Substitutions in a nanobody against a CRM domain-containing protein

A proline, its ring exposed on a helix, was the most distinctive residue of the site on this target, a CRM domain-containing protein from Spirochaetaceae. The binder was a nanobody, varied one substitution at a time, with each variant compared against the incumbent, the best design up to then. All structures and binding effects here were computed rather than measured, and they may be mistaken.

Target sequence: MNNTMAEELNSGARKFLSAKASLIKPVVMLGKEGATPQLIKALEEALRAHELVKLRFVDYKEDRKTIAAELARGVDARLVRIIGNVAVYYRPHEEPEKRRYTLPE

Starting nanobody: EVQLLESGGGEVQPGGSLRLSCAASGFTFSSYIMSWYRQAPGKQREWVSTITKTSVPFYAESVKGRFTISRDNAKNTLYLQMSSLRAEDTAVYYCAAQDTSSPSDYGEEYWGQGTLVTVKP

The two are predicted to dock like this:
Amino acid sequence: MNNTMAEELNSGARKFLSAKASLIKPVVMLGKEGATPQLIKALEEALRAHELVKLRFVDYKEDRKTIAAELARGVDARLVRIIGNVAVYYRPHEEPEKRRYTLPE
Amino acid sequence: EVQLLESGGGEVQPGGSLRLSCAASGFTFSSYIMSWYRQAPGKQREWVSTITKTSVPFYAESVKGRFTISRDNAKNTLYLQMSSLRAEDTAVYYCAAQDTSSPSDYGEEYWGQGTLVTVKP
Repeated sequence: MNNTMAEELNSGARKFLSAKASLIKPVVMLGKEGATPQLIKALEEALRAHELVKLRFVDYKEDRKTIAAELARGVDARLVRIIGNVAVYYRPHEEPEKRRYTLPE
Repeated sequence: EVQLLESGGGEVQPGGSLRLSCAASGFTFSSYIMSWYRQAPGKQREWVSTITKTSVPFYAESVKGRFTISRDNAKNTLYLQMSSLRAEDTAVYYCAAQDTSSPSDYGEEYWGQGTLVTVKP
């Protein structure tokens, strides 16, 4: 199935994932220590488990757009949107039959 | 079985440059997040830089703009190019590897023995 880099999300997919994200809580927190290996590991684990993940900026709020984009590239995920101090990431399971979300065309 | 071997440390004048290397063996290097840490005498070990499996770098604020992390997956080697070195950069520098594909989050770290960097006046 999709074995390339995460594809660009069209506006329909972004809207769908944003709506689904409104139903979940942040499970990864970026604090004063920054984008440490521990944070990156936590984000990787959350994406593997849930595919759609919220990360809350507890610190670095002024740099959140830059950091969020770098994190998305770093874990090969799509940055769905940023809402206040929360970044929404999507990374589908590599095997299509294991994916938790079916994106609109 | 797993080995991380740092090299390239030494003495350097303020404003100088050094390139550290970390040779890795005993694991699938390309599947790991790679990091540099450092520990100055009498201080806690502190994070310096991380590079992801997809080669995206992150830096501690104290080294941003002066240090560049990179990796060569074909050679199983991690690098740290240090420039504009300052006395406060004097420390033992450690290479570390973390596996993010495993559900375990505590026992999946590997560490090197360290290489000493001394910035002299």

Numbering runs sequentially along each chain, with no antibody scheme. The proline, target Pro37, lay against the binder's Trp47, Thr50 and Gln98. The binder's CDR2 loop reached across to the target helix bearing Glu70 and Gly74, while CDR3 met the charged target residues Lys41, Glu44 and Arg48.

Predicted binding to the target after the first step, Ile33Val, was reduced. In CDR1, Ile33 had rested against target Ile40. Valine keeps the branched, nonpolar character but is a carbon shorter, so it may have fallen short of that partner. The variant could not be placed reliably on the target, and the starting design remained the incumbent.

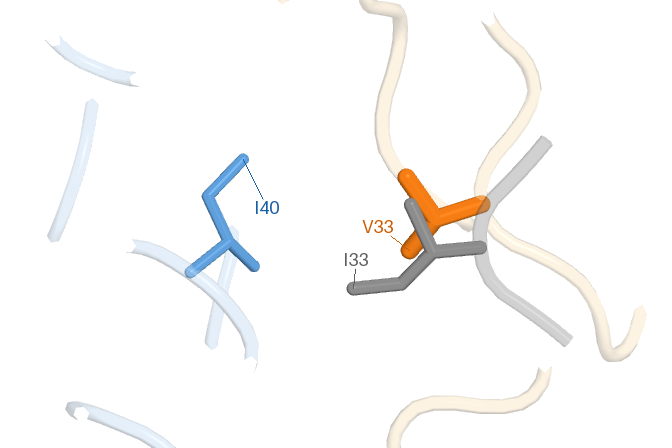
Ile33Val beside target Ile40, with the old side chain in gray, the new one in orange and the target in blue. Throughout, dashed lines are the polar contacts of just the one model drawn; the discussion ignores those that don't recur across predictions.

Consider next Thr52Asn, which hurt predicted binding badly. This CDR2 threonine had touched target Ile40 and Gly74 and hydrogen-bonded to the backbone of Gly74. Asparagine can also form hydrogen bonds, but its polar group sits farther out and it has no methyl group for packing. It probably could not do both jobs, although no dependable model of the complex emerged to show this.

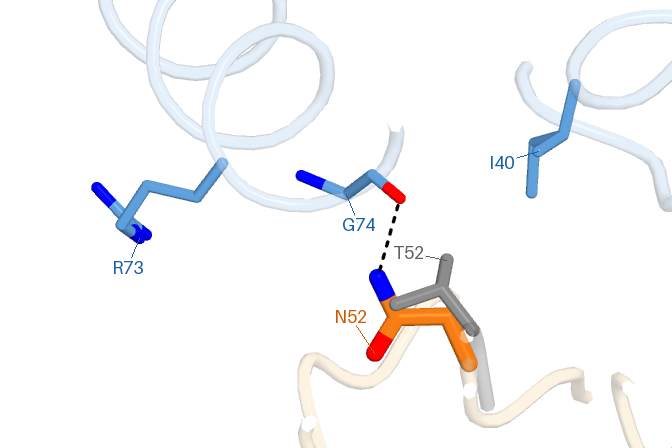
Thr52Asn with target Ile40, Arg73 and Gly74.

With Pro103Ser, the binder was expected to bind about as before. The CDR3 proline had only grazed target Glu45, and serine found no lasting contact. Little was exchanged at the interface, and the incumbent stayed.

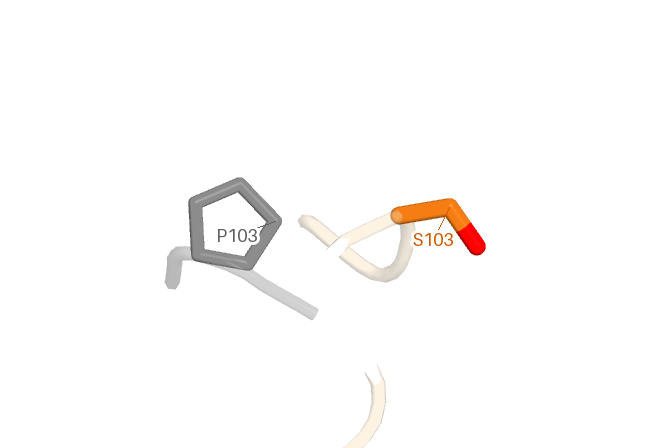
Pro103Ser, with the old binder laid onto the new pose and no target residue near enough to draw.

Modelled binding after Thr100Tyr was reduced. In CDR3, Thr100 had fitted against target Lys41 and Glu44 while its backbone hydrogen-bonded to target Arg48. A large aromatic ring may have been hard to accommodate without displacing that backbone, but the variant's position on the target was too uncertain to tell.

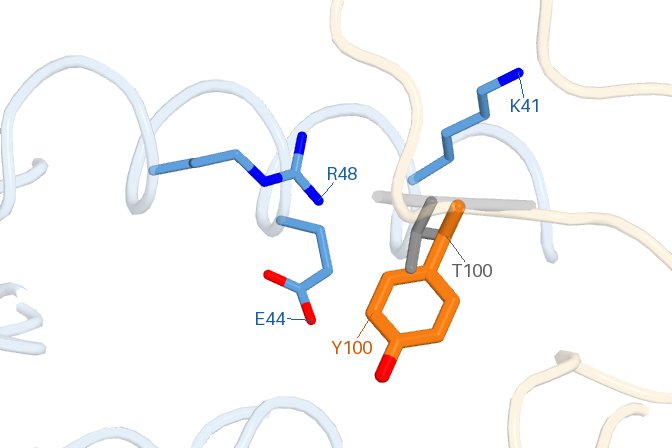
Thr100Tyr with target Lys41, Glu44 and Arg48.

The next step was Val56Tyr, and it hurt predicted binding. The compact CDR2 valine had sat against target Glu70, Arg73 and Gly74. Because glycine has no side chain, a partner can approach a helix closely there, and tyrosine was perhaps too bulky for so close a fit. No trustworthy arrangement of the complex was found.

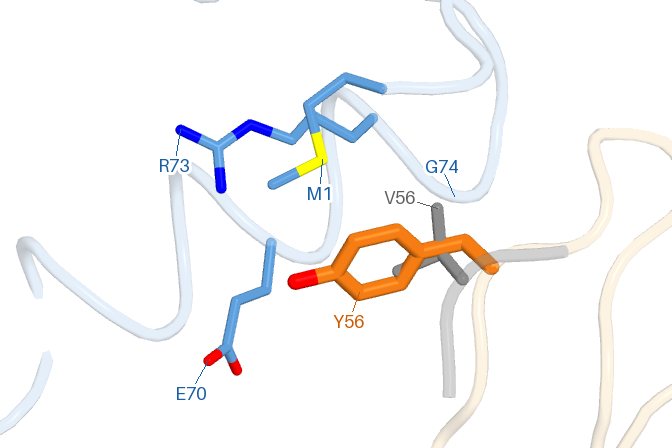
Val56Tyr with target Met1, Glu70, Arg73 and Gly74.

Carrying Gln98Val, the binder was predicted to engage the target much as before. Glutamine at this CDR3 position had leaned on target Pro37, and valine did likewise. This suggested that the contact needed only some hydrocarbon surface and could do without the amide. The substitution was not kept.

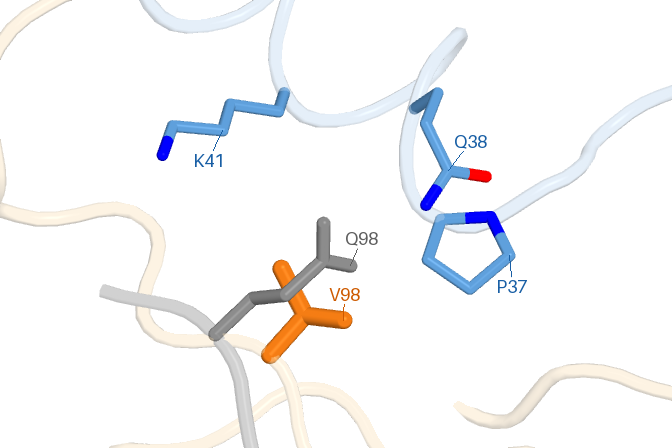
Gln98Val with target Pro37, Gln38 and Lys41.

Computed binding after Phe58Ile was sharply reduced. The CDR2 phenylalanine had bridged target Ala35 and Ile40 on one side and Glu70 and Leu71 on the other. Isoleucine is hydrophobic too, yet it left the binder without a convincing placement. The likely lesson was that this patch called for the reach and flat face of a ring.

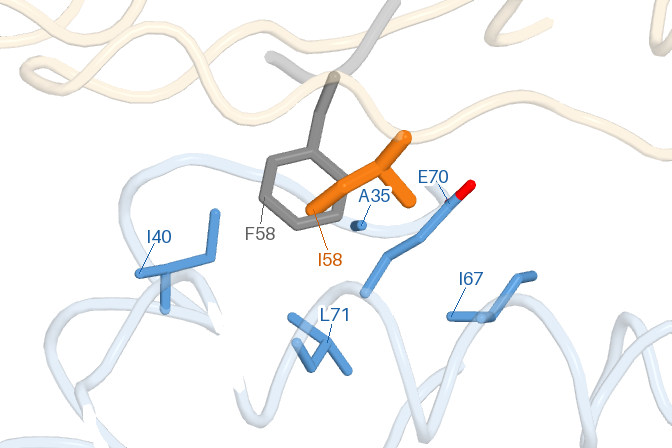
Phe58Ile among target Ala35, Ile40, Ile67, Glu70 and Leu71.

Now take Ser102Leu, which helped predicted binding greatly. Serine in CDR3 had merely brushed target Glu45 and Arg48, whereas the leucine residue hydrogen-bonded to Arg48 through its backbone. Elsewhere, the binder's framework Glu61 came to rest on target Tyr60, and binder Lys53 lost its salt bridge to target Glu44. Since the new bond used the main chain, leucine may have acted by favoring a loop shape that presented the backbone to the arginine. The contacts did not fully explain so large a gain. This variant became the incumbent.

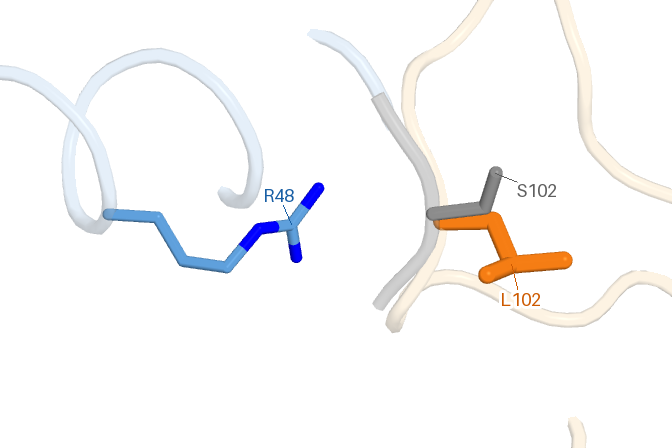
Ser102Leu beside target Arg48.

With Gln98Lys added, the binder was expected to bind far less readily. In the new incumbent, Gln98 had made only glancing contact with target Pro37 and Gln38. Lysine would have brought a positive charge near target Lys41, so repulsion was a plausible cause, as was the cost of partly burying a charge. There was no reliable complex in which to check either idea.

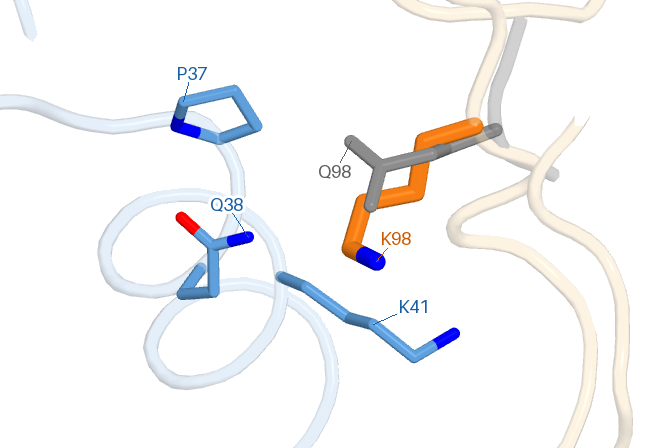
Gln98Lys with target Pro37, Gln38 and Lys41.

Predicted binding after Pro103Thr fell steeply. The proline had lightly touched target Lys41, Glu45 and Arg48, and the threonine variant had no well-defined position on the target. Such faint contacts could hardly explain the loss, especially as serine had been tolerated here earlier. Perhaps proline's rigidity mattered more once Leu102 was next to it, or perhaps threonine's branching suited the loop poorly.

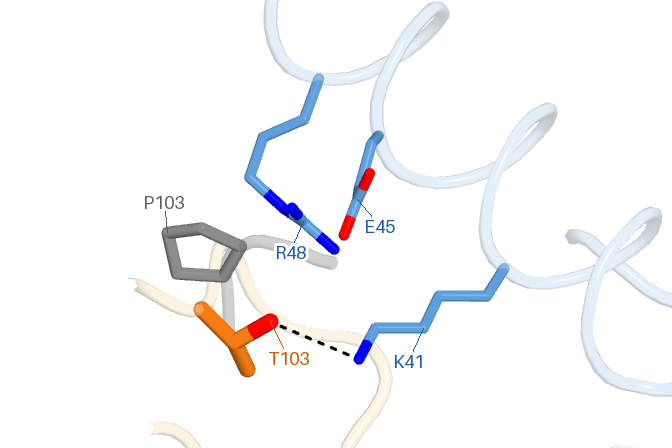
Pro103Thr with target Lys41, Glu45 and Arg48.

Then came Leu102Thr, which hurt modelled binding. The backbone hydrogen bond to target Arg48 disappeared, leaving threonine skimming Glu45 and Arg48 as serine once had. A new backbone hydrogen bond from binder Asp99 to target Lys41 evidently did not compensate. Both small hydroxyl-bearing residues thus trailed leucine, in keeping with an effect on loop shape, and Leu102 stayed.

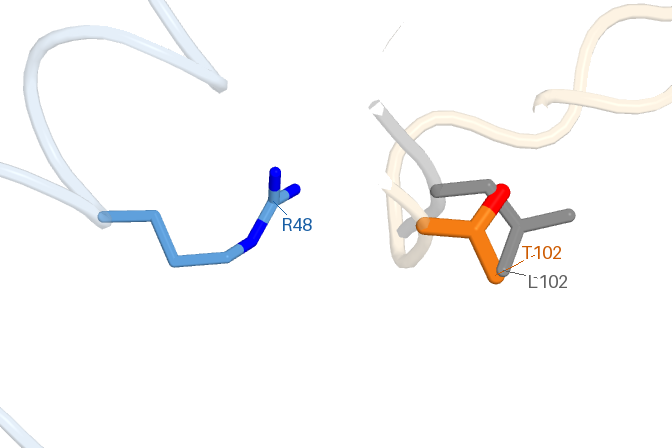
Leu102Thr beside target Arg48.

Given Thr100Glu, the binder was predicted to bind less readily. Glutamate preserved the backbone bond to target Arg48 and the contact with Glu44, but it no longer lay against Lys41, and it put a negative charge close to that of Glu44. Target Lys41 instead gained packing and a hydrogen bond with binder Gln98, plus a bond to the backbone of binder Leu102. The repulsion probably outweighed these additions. Together with the tyrosine result, this pointed to a compact, neutral residue at position 100.

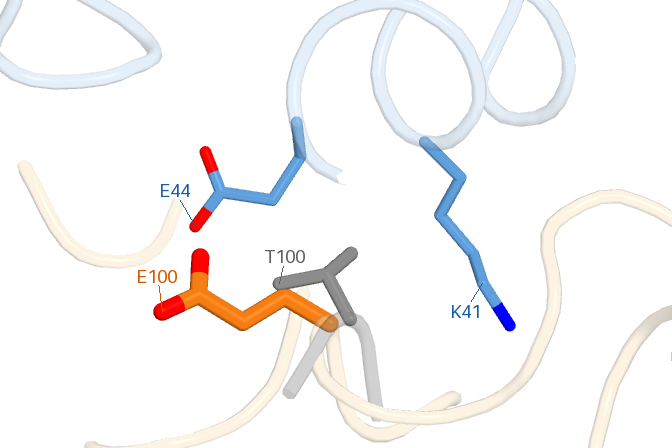
Thr100Glu with target Lys41 and Glu44.

Computed binding after Ile33Leu was improved. In the incumbent, Ile33 had scarcely reached target Ile40, but leucine settled against both Ile40 and Pro37. The two side chains have the same atoms, with leucine branching one carbon farther from the backbone, which apparently put its bulk where the target's nonpolar patch could meet it. That reading also fitted the poorer showing of the shorter valine. Leu33 was carried forward with Leu102.

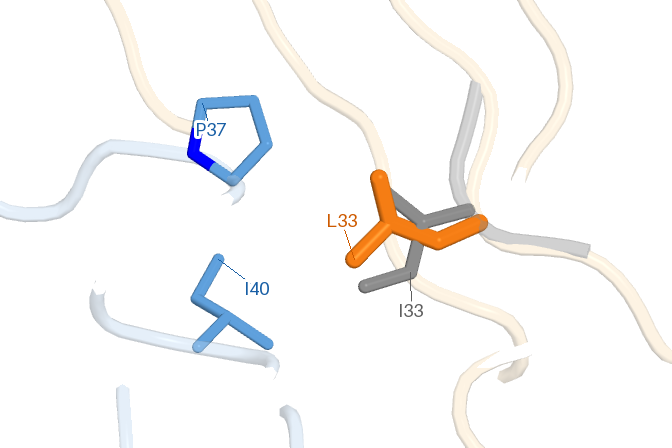
Ile33Leu with target Pro37 and Ile40.

Turn to Ser35Ala, which hurt predicted binding severely. The CDR1 serine had been in marginal contact with target Pro37, and alanine packed against it, as did the binder's framework Tyr37. Binder Lys64 also gained a salt bridge to target Asp63. However, binder Thr54 lost its hydrogen bond to the backbone of target Gly74. The binder may have shifted at the expense of its CDR2 grip, or the serine hydroxyl may have supported the nanobody's own structure. The contacts alone did not account for the size of the drop, and Ser35 was retained.

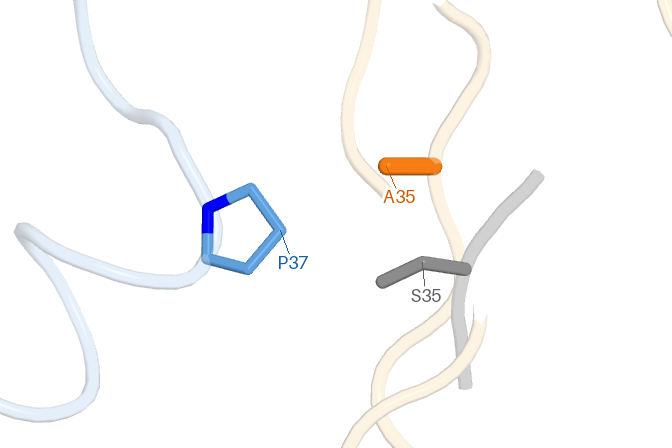
Ser35Ala beside target Pro37.

With Gln98Met, the binder was expected to bind more readily. Glutamine had only just reached target Pro37, while methionine lay against both Pro37 and Lys41. More of CDR3 engaged as well: the backbones of Asp99 and Ser101 hydrogen-bonded to target Lys41 and Arg48, respectively, and Ser104 met target Glu45. Long, flexible and uncharged, methionine seemed able to span the proline ring and the hydrocarbon stem of the lysine, where valine had been too short, glutamine too polar and lysine unfavorably charged. This variant became the incumbent.

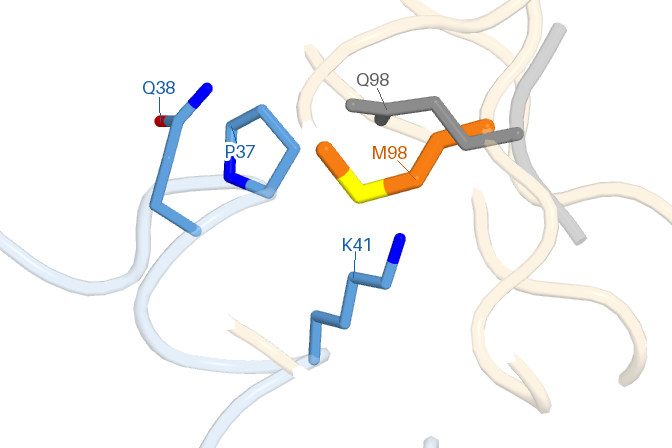
Gln98Met with target Pro37, Gln38 and Lys41.

Predicted binding after Ser104Leu was essentially unchanged. The CDR3 serine had nestled against target Lys41, Ala42 and Glu45, hydrogen-bonding to Glu45 through both backbone and side chain. Leucine kept only the contact with Lys41. The contacts did not explain why this cost so little, though exposed hydrogen bonds often add little because water competes for them. The incumbent kept its serine.

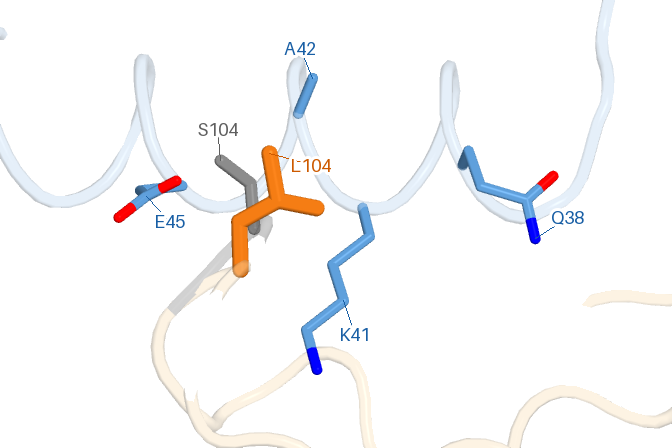
Ser104Leu with target Gln38, Lys41, Ala42 and Glu45.

The best design overall was Ile33Leu + Gln98Met + Ser102Leu. It was predicted to bind far better than the starting nanobody, and its interface was modelled with confidence.

Final sequence: EVQLLESGGGEVQPGGSLRLSCAASGFTFSSYLMSWYRQAPGKQREWVSTITKTSVPFYAESVKGRFTISRDNAKNTLYLQMSSLRAEDTAVYYCAAMDTSLPSDYGEEYWGQGTLVTVKP

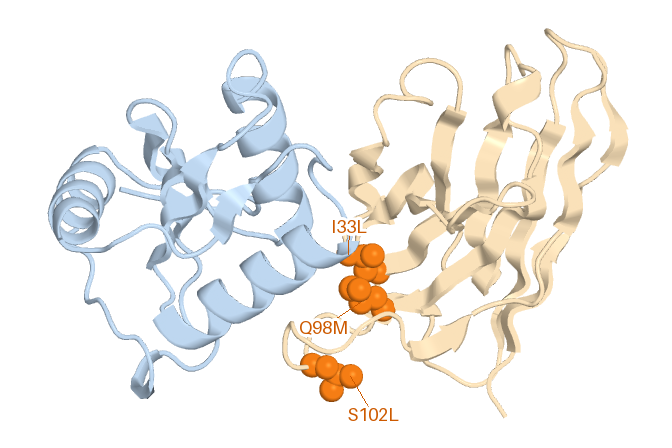
The whole final complex, with the target in pale blue, the binder in pale orange and the side chains of Ile33Leu + Gln98Met + Ser102Leu as orange spheres.

Taken together, the predictions favored a binder that covered target Pro37 and Ile40 with nonpolar side chains of sufficient reach: leucine at binder position 33, methionine at 98 and a phenylalanine ring at 58. Binder Trp47 and Thr50 also lay on the proline, and binder Tyr37 hydrogen-bonded to target Gln38, though none of these was varied. Against the helix bearing target Gly74, the favored CDR2 residues were compact, with Thr52 and Thr54 bonding to the target's backbone and Val56 packed alongside.

Along target Lys41, Glu44, Glu45 and Arg48, the predictions favored a CDR3 that offered its backbone for hydrogen bonds, with a small, neutral Thr100, leucine at 102 and proline beside it. Position 104 accepted either serine or leucine. They argued against tyrosine at binder positions 56 and 100, against like charges near target Lys41 or Glu44, and against several seemingly mild changes to the binder: shortening residue 33, removing the hydroxyl of Ser35, exchanging Thr52 for asparagine and giving up the ring of Phe58.